Student: The target is an arsenate reductase from an unclassified Bacteroidota bacterium: MIKMYIKPTCSTCRTAMQMAKECETEIEMIEYLIDTPSEKELLELTQQLGVKPFDLVRTKESLYKEKYEGKKISDKQWLKILHKNPILIERPIITDGTHAIIGRPPTLIADFLNKKQKTKKKSK

The starting binder is this nanobody: EVQLVESGGGQVETGGSLRLSCQASGSISSIYAIAWFRQRPGKEREFVATISWYGGITTYGSSVKGRFTISRDNAKSTVYLQMNSLKPEDTAVYYCYAQLRSDDSWGQGTQVTVSS

The two are predicted to dock like this:
């Protein structure tokens, strides 16, 4: 089961969502601002992405700049902050439960959704 | 902002090897992952390999898996693509790509030509 964490108003997310509609694999769409991942789920996502919790933080958000920029914050504390302030979470995130990607650029999304060597499915 | 400079491209015979380098400079701390993409003549840009900046998790496109190896040297802020058992189909412009927090960065590309 592939999951895609999205904010529908984000152009990058809309691109990822369109590509998911073209995929035959069932993909669960999660609006993380509404259905916010738990701290445990966020930790799992960081492990699947191969990043630290801070790497999931959108540092251009005014909330980050006003409250957190320049402070020493632990990985565990970042997970709590991200859970409480989901606007800070990087998007889109696409996961198969073992590996994840941040969905940029579109060619990375295409590769992730089609992990097998692309065999010709239809005419070009 | 992050700048990427590719090097190591060139011409090589079928079955040969090349090692591409991508040196990153600038706001290195903002990098999530470094990837290689390639654009073959008349084709769309396609994914080759990626390595996460933290954790070193690697993923490969199916056409290069087993032949290409992505690695990094964080002390030099450099990511490498070791390309072995090269085929004419690998002829392309290879681009380094940095996935950043709300942005991305592309290198200018380096030509790899594999002759018969």
């Amino acid at each position: 089961m592939i999951k895609m964490y999205i904010k529908p108003t984000c152009s990058t997310c809309r691109t990822a969502m369109q590509m998911a509609k073209e995929c035959e694999t069932e993909i669960e769409m999660i609006e993380y601002l509404i259905d916010t991942p738990s701290e445990k789920e966020l930790l799992e996502l960081t492990q699947q992405l191969g990043v630290k919790p801070f790497d999931l933080v959108r540092t251009k958000e005014s909330l980050y700049k006003e409250k957190y920029e320049g402070k020493k914050i632990s990985d565990k504390q970042w997970l709590k902050i991200l859970h409480k302030n989901p606007i800070l979470i990087e998007r889109p995130i696409i996961t198969d439960g073992t590996h994840a990607i941040i969905g940029r650029p579109p060619t990375l999304i295409a590769d992730f959704l089609n992990k097998k060597q692309k065999t010709k499915k239809k005419s070009k | 902002e992050v700048q990427l400079v590719e090097s190591g491209g060139g011409q090589v015979e079928t079955g040969g090897s090349l090692r591409l380098s991508c040196q990153a400079s600038g706001s290195i701390s903002s990098i999530y992952a470094i990837a290689w993409f390639r654009q073959r003549p008349g084709k769309e840009r396609e994914f080759v390999a990626t390595i996460s900046w933290y954790g070193g998790i690697t993923t490969y496109g199916s056409s290069v898996k087993g032949r290409f190896t992505i690695s990094r040297d964080n002390a030099k802020s450099t990511v490498y693509l070791q390309m072995n058992s090269l085929k004419p189909e690998d002829t392309a412009v290879y681009y380094c790509y940095a996935q950043l927090r709300s942005d991305d960065s592309w290198g200018q590309g380096t030509q790899v030509t594999v002759s018969s």

How does it sit?

Tutor: Its CDR3 meets target Phe54 to Lys60 and Ile102 to Pro105, with binder Arg101 forming a salt bridge to target Asp55. CDR1 also touches target Asp55, CDR2 lies over the target's Gly50 loop, and framework aromatics cover target Pro105 and the helix after it. Numbering is sequential along each chain, with no antibody scheme. Every structure and outcome here is computed, with nothing measured.

Student: Is p.Gln99Asp, in CDR3, predicted to improve recognition of the target?

Tutor: No, predicted recognition worsens. Binder Gln99 hydrogen-bonds to the backbone of target Ile102 and Arg104, while the Asp design has no reliable placement. Aspartate is shorter and lacks the amide's hydrogen-bond donor, so it probably cannot replace those bonds.

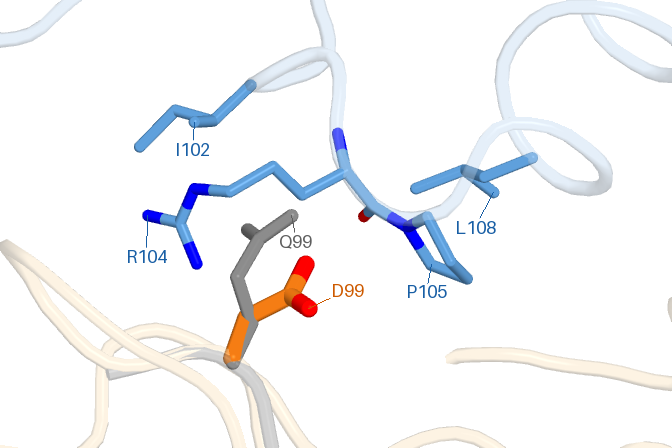
The p.Gln99Asp variant is overlaid on the parent's pose near target Ile102, Arg104 and Pro105, with the old side chain gray, the new one orange and target residues blue. Here and below, any dashes link polar atoms that lie close in one sampled model; the text counts only contacts that most of the models share.

Student: Tighter or looser predicted binding after p.Ser52Thr + p.Ser102Gly?

Tutor: Looser. In the parent sequence, CDR2's Ser52 hydrogen-bonds to the backbone of target Gly50, and CDR3's Ser102 rests against target Lys60. The new pose is uncertain, and either the added methyl or the lost side chain could be responsible.

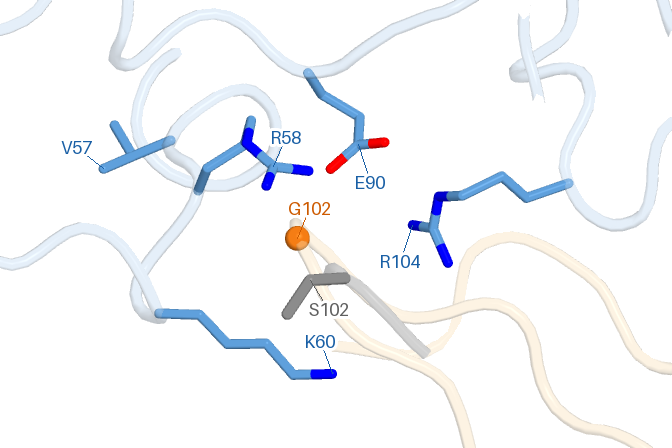
Binder p.Ser102Gly is shown near target Arg58, Lys60 and Glu90.

Student: How would you classify the predicted effect of p.Ala33Met + p.Gly55Ala on binding: increased, decreased or unchanged?

Tutor: Increased. In CDR1, Ala33 has no lasting contact, whereas Met33 reaches target Leu108. In CDR2, Ala55 nestles against target Gly50, which Gly55 only grazes, although binder Ile57 loses its packing there. Both add nonpolar contact, so they share the credit, and this design becomes the parent sequence.

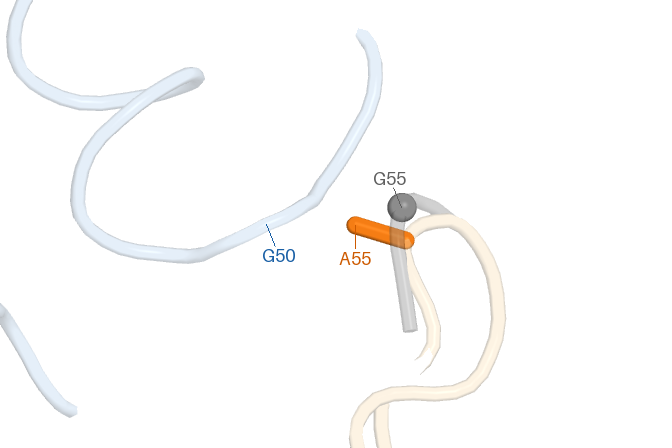
Binder p.Gly55Ala is shown beside target Gly50.

Student: Does p.Tyr97Gln, at the base of CDR3, improve modelled recognition?

Tutor: No, it worsens greatly. Binder Tyr97 hydrogen-bonds to the backbone of target Arg104 and lies against target Pro105. With Gln, no dependable pose emerges. An amide can form hydrogen bonds, but presumably cannot replace a ring against proline.

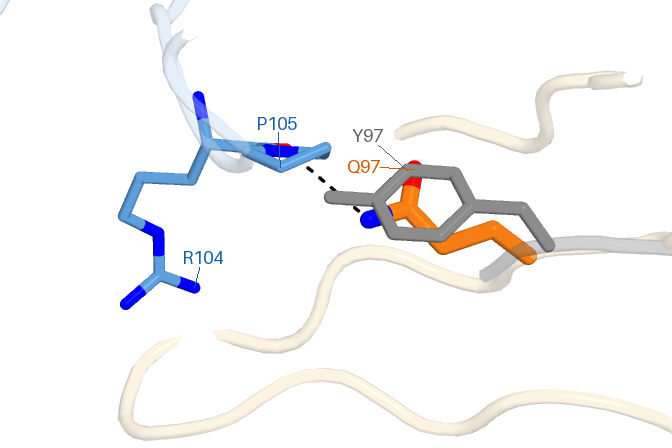
Binder p.Tyr97Gln is shown with target Arg104 and Pro105.

Student: Should we expect tighter or looser binding after p.Tyr97Ser?

Tutor: Much looser, and the binder's position becomes uncertain. Serine keeps a hydroxyl, but probably holds it too far from target Arg104 and offers little surface to target Pro105.

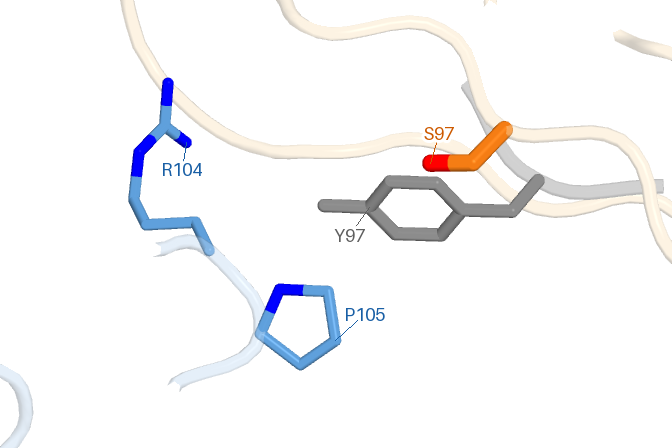
Binder p.Tyr97Ser is shown with target Arg104 and Pro105.

Student: Is predicted binding increased, decreased or unchanged by p.Tyr97Ile?

Tutor: Greatly decreased, again without a trustworthy pose. Isoleucine is hydrophobic, but has neither a flat face for target Pro105 nor a hydroxyl for target Arg104. Nonpolar bulk alone seems insufficient.

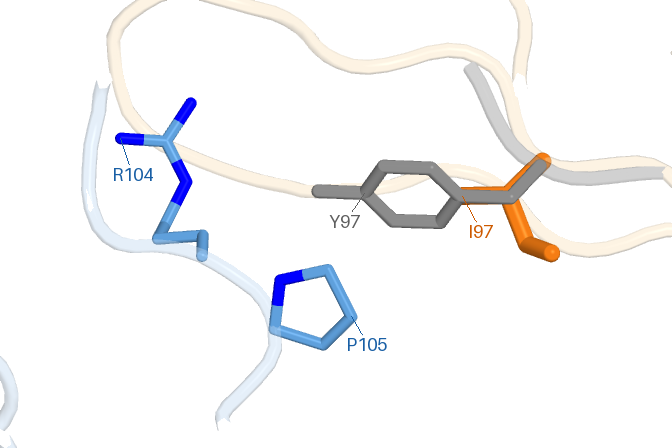
The p.Tyr97Ile variant is overlaid on the parent's pose beside target Arg104 and Pro105.

Student: Does p.Tyr32Trp + p.Asp104Gly give better predicted recognition?

Tutor: No, much worse. CDR1's Tyr32 touches target Asp55 and Ile102 and hydrogen-bonds to that aspartate's backbone, while CDR3's Asp104 forms a salt bridge with target Arg104. The new design has no clear docking position. Tryptophan may crowd the site, and glycine removes the charge, but the effects cannot be separated.

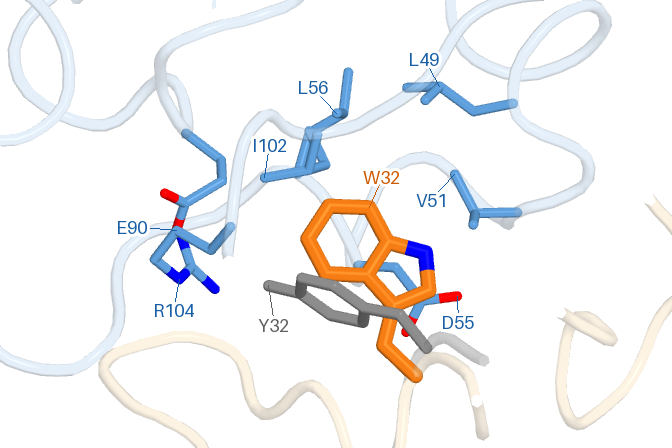
Binder p.Tyr32Trp is shown among target Val51, Asp55, Glu90 and Ile102.

Student: Tighter or looser in the model after p.Ile57Met + p.Tyr97Asp?

Tutor: Far looser, with an unresolved pose. CDR2's Ile57 only brushes target Gln47 and Gly50 in the parent sequence. Losing the binder's Tyr97 ring is the likelier cause, given the single substitutions there, though Met57 is not tested alone.

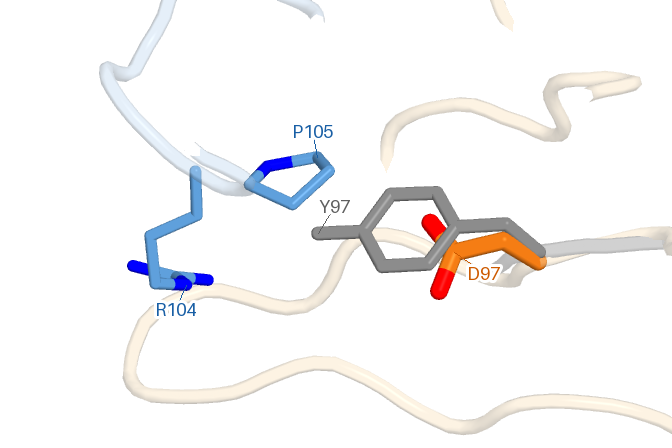
Binder p.Tyr97Asp is overlaid on the parent's pose beside target Arg104 and Pro105.

Student: How would you classify expected binding with p.Ala55Asn + p.Tyr97Gln?

Tutor: Greatly decreased. Binder Ala55 lies against target Gly50, but the pose is too uncertain to show what Asn does there. Gln97 alone already brings a large predicted loss, so we learn only that Asn55 does not rescue it.

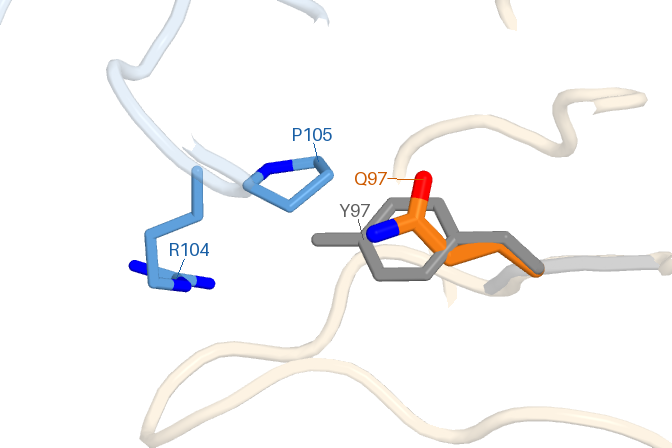
Binder p.Tyr97Gln, from the double variant, is overlaid on the parent's pose beside target Arg104 and Pro105.

Student: Is recognition predicted to improve with p.Tyr32Ile, in CDR1?

Tutor: Yes, greatly. Binder Ile32 still touches target Asp55 and Ile102, though tyrosine's hydrogen bond is gone, as is one from binder Arg101 to target Phe54. Meanwhile, binder Ser52 and Ile57 regain contacts with target Gly50, and binder Tyr97 now leans on target Arg104. A smaller side chain may let the whole nanobody settle better. This is the new parent sequence.

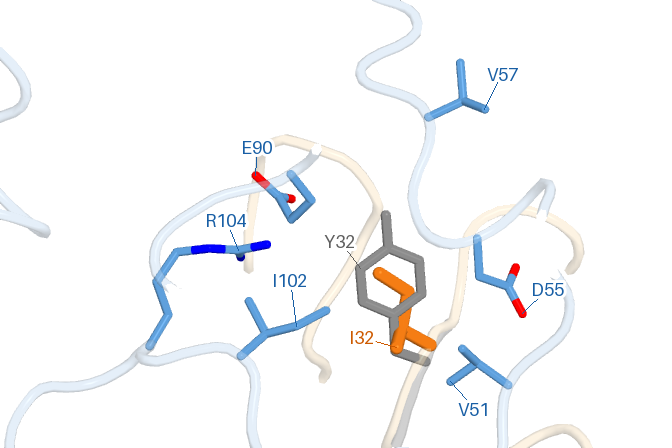
Binder p.Tyr32Ile is shown among target Val51, Asp55 and Ile102.

Student: Is modelled binding tighter or looser after p.Tyr54Phe + p.Tyr97Pro?

Tutor: Much looser, with no convincing pose. CDR2's Tyr54 rests on target Val51 and Lys52, and Phe would keep that ring. Pro97 removes the aromatic group facing target Arg104 and Pro105 and constrains the backbone, making it the stronger suspect, though neither substitution is isolated.

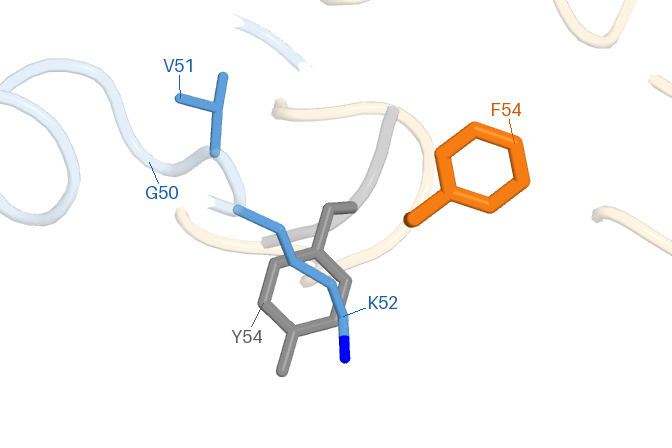
Binder p.Tyr54Phe is shown near target Gly50, Val51 and Lys52.

Student: Increased, decreased or unchanged predicted binding for p.Tyr97Gly?

Tutor: Greatly decreased. Binder Gly97 makes no persistent contact, and binder Ser102 loses a backbone hydrogen bond to target Lys60. A salt bridge appears between binder Asp104 and target Arg104, but apparently cannot make up for the missing ring.

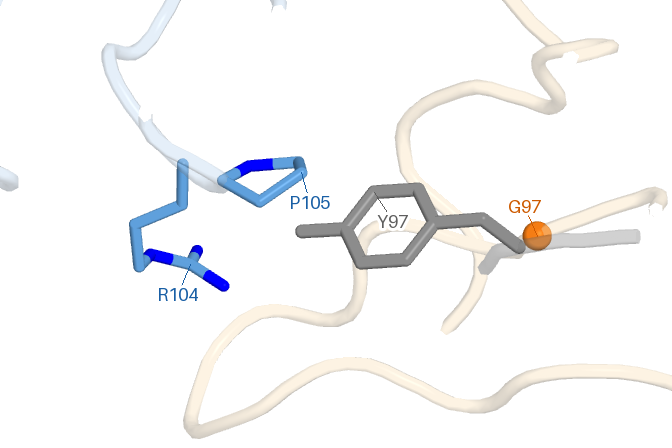
Binder p.Tyr97Gly is shown with target Arg104 and Pro105.

Student: Does p.Leu100Val, in CDR3, improve computed recognition?

Tutor: No, it is essentially unaffected. Both residues hydrogen-bond to target Arg104 through their backbone, which probably explains the tolerance. Binder Asp104 gains a salt bridge to that arginine as binder Asp103 loses a hydrogen bond to it. The parent sequence keeps Leu100.

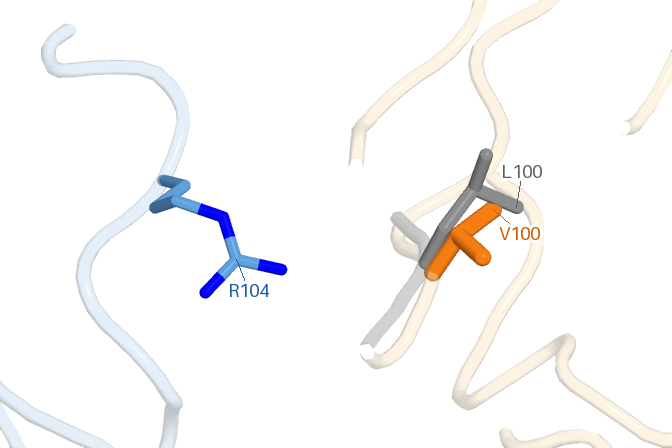
Binder p.Leu100Val is shown beside target Arg104.

Student: Tighter or looser predicted binding after p.Ser102Asp, also in CDR3?

Tutor: Tighter. Binder Asp102 keeps serine's packing and backbone hydrogen bond with target Lys60, and additionally touches and hydrogen-bonds to target Thr59. A carboxylate is a good acceptor and plausibly suits this basic loop, although no salt bridge appears. Asp102 joins the parent sequence.

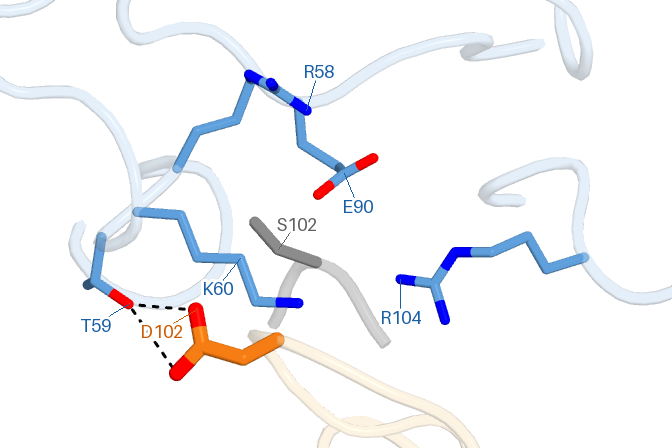
Binder p.Ser102Asp is shown near target Arg58, Thr59 and Lys60.

Student: How would you classify the modelled effect of p.Ser52Phe, in CDR2?

Tutor: Binding is greatly decreased. Binder Phe52 reaches target Leu49 and Val51, but gives up serine's hydrogen bond to target Gly50. Binder Ala55 also loses its backbone bond to that glycine, and binder Tyr54 leaves target Val51. The ring probably wedges the two loops apart.

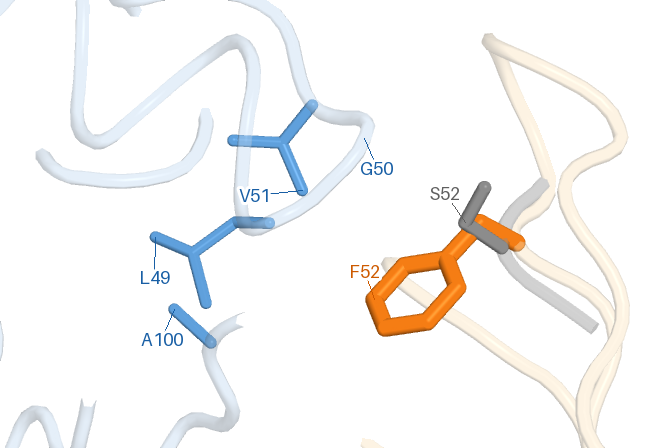
Binder p.Ser52Phe is shown near target Leu49, Gly50 and Val51.

Student: Is p.Ile32Val expected to improve recognition?

Tutor: No, it stays about the same. Binder Val32 keeps the contact with target Asp55 but no longer reaches target Ile102, which seems to cost little. Ile32 remains in the parent sequence.

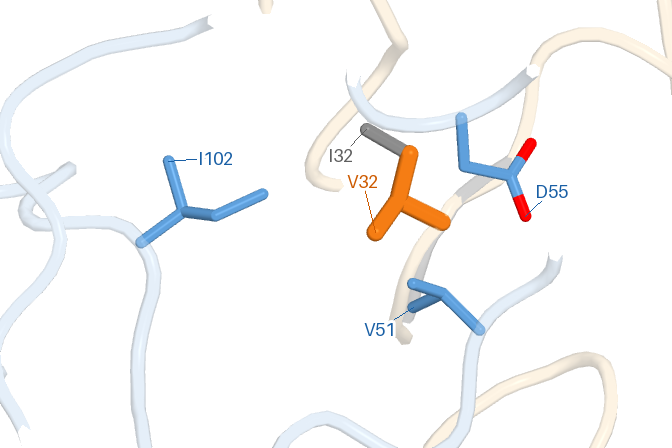
Binder p.Ile32Val is shown with target Val51, Asp55 and Ile102.

Student: Tighter or looser, by prediction, after p.Ile32Tyr?

Tutor: Much looser. Binder Tyr32 restores the hydrogen bond to target Asp55, binder Arg101 bonds to target Val57, and binder Asp102 gains a salt bridge to target Arg58. However, Asp102 loses its hydrogen bonds to target Thr59 and Lys60, and binder Tyr97 no longer presses against target Arg104. The larger ring appears to shift CDR3 into a poorer fit.

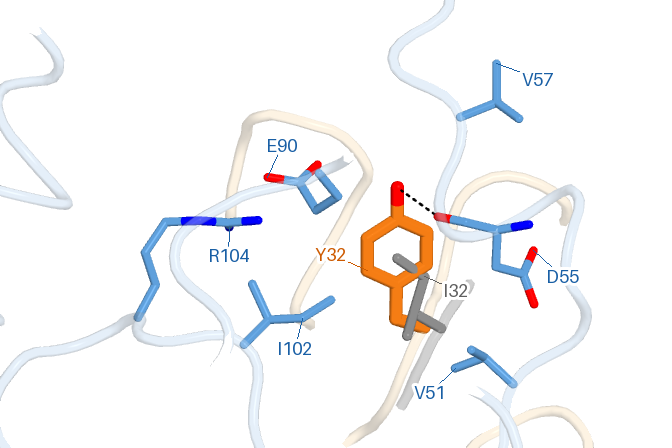
Binder p.Ile32Tyr is shown among target Asp55, Val57, Glu90 and Ile102.

Student: Does p.Tyr97His leave predicted binding increased, decreased or unchanged?

Tutor: Decreased, though by less than with the other replacements here. Binder His97 stays against target Pro105 but loses both the hydrogen bond and the packing with target Arg104, while binder Phe37 picks up target Leu108. A smaller aromatic ring seems to do only part of tyrosine's job.

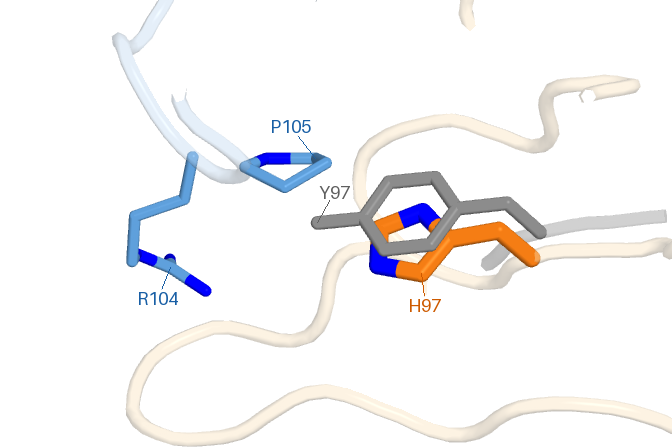
Binder p.Tyr97His is shown with target Arg104 and Pro105.

Student: Does p.Ala55Gly + p.Asp102Gly confer better predicted recognition?

Tutor: No, it worsens. The binder's glycines keep the backbone hydrogen bonds to target Gly50 and Lys60, but the packing on those residues and the contacts with target Thr59 disappear. Binder Phe37 also loses target Thr107. Side chains seem to matter beyond the backbone bonds, though each one's share is unknown.

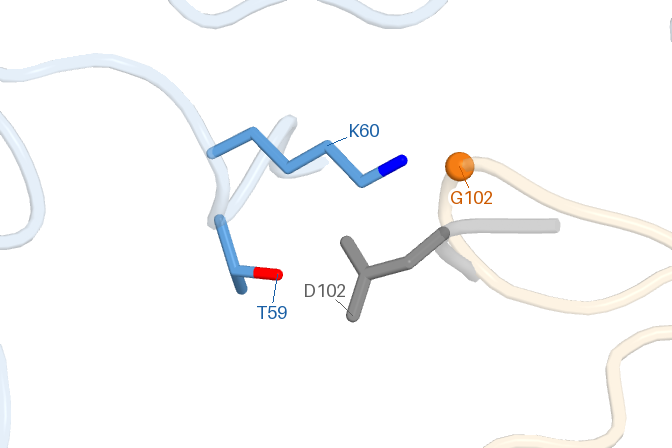
Binder p.Asp102Gly is shown beside target Thr59 and Lys60.

Student: Which design is best overall?

Tutor: The one carrying p.Tyr32Ile + p.Ala33Met + p.Gly55Ala + p.Ser102Asp. It has a confidently modelled interface and is predicted to bind far better than the start.

Its sequence is: EVQLVESGGGQVETGGSLRLSCQASGSISSIIMIAWFRQRPGKEREFVATISWYAGITTYGSSVKGRFTISRDNAKSTVYLQMNSLKPEDTAVYYCYAQLRDDDSWGQGTQVTVSS

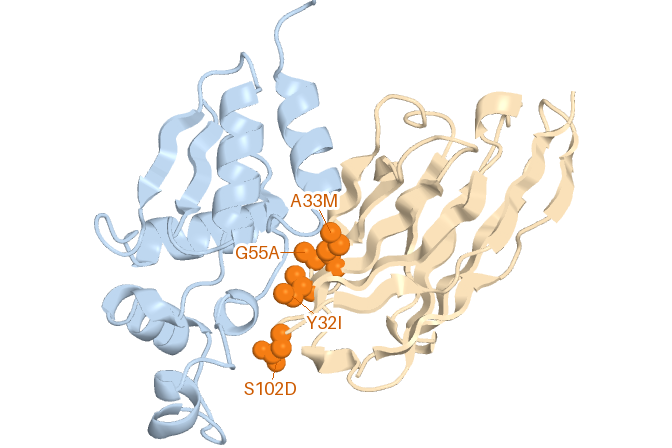
The final complex shows the target in pale blue and the binder in pale orange, with side chains that differ from the start as orange spheres.

Student: What does this target want from a binder?

Tutor: The predictions favor Tyr97, with its ring against target Pro105 and a hydrogen bond to the Arg104 backbone, and Gln99 bonding to the same stretch. They favor compact, branched Ile or Val at binder position 32, small Ser52 against target Gly50, and Asp102 at target Thr59 and Lys60. Binder Met33 and Ala55 help as a pair, while position 100 accepts Leu or Val.

Binder Arg101 pairs with target Asp55, and binder Phe37, Phe47 and Trp106 cover the surface from target Pro105 to Asp111, but no substitution tests their importance.

The predictions argue against replacing Tyr97, putting Asp at binder position 99, or placing large rings at 32 or 52. Here, an extra hydrogen bond or hydrophobic contact seems to help only when the neighboring loops stay well seated.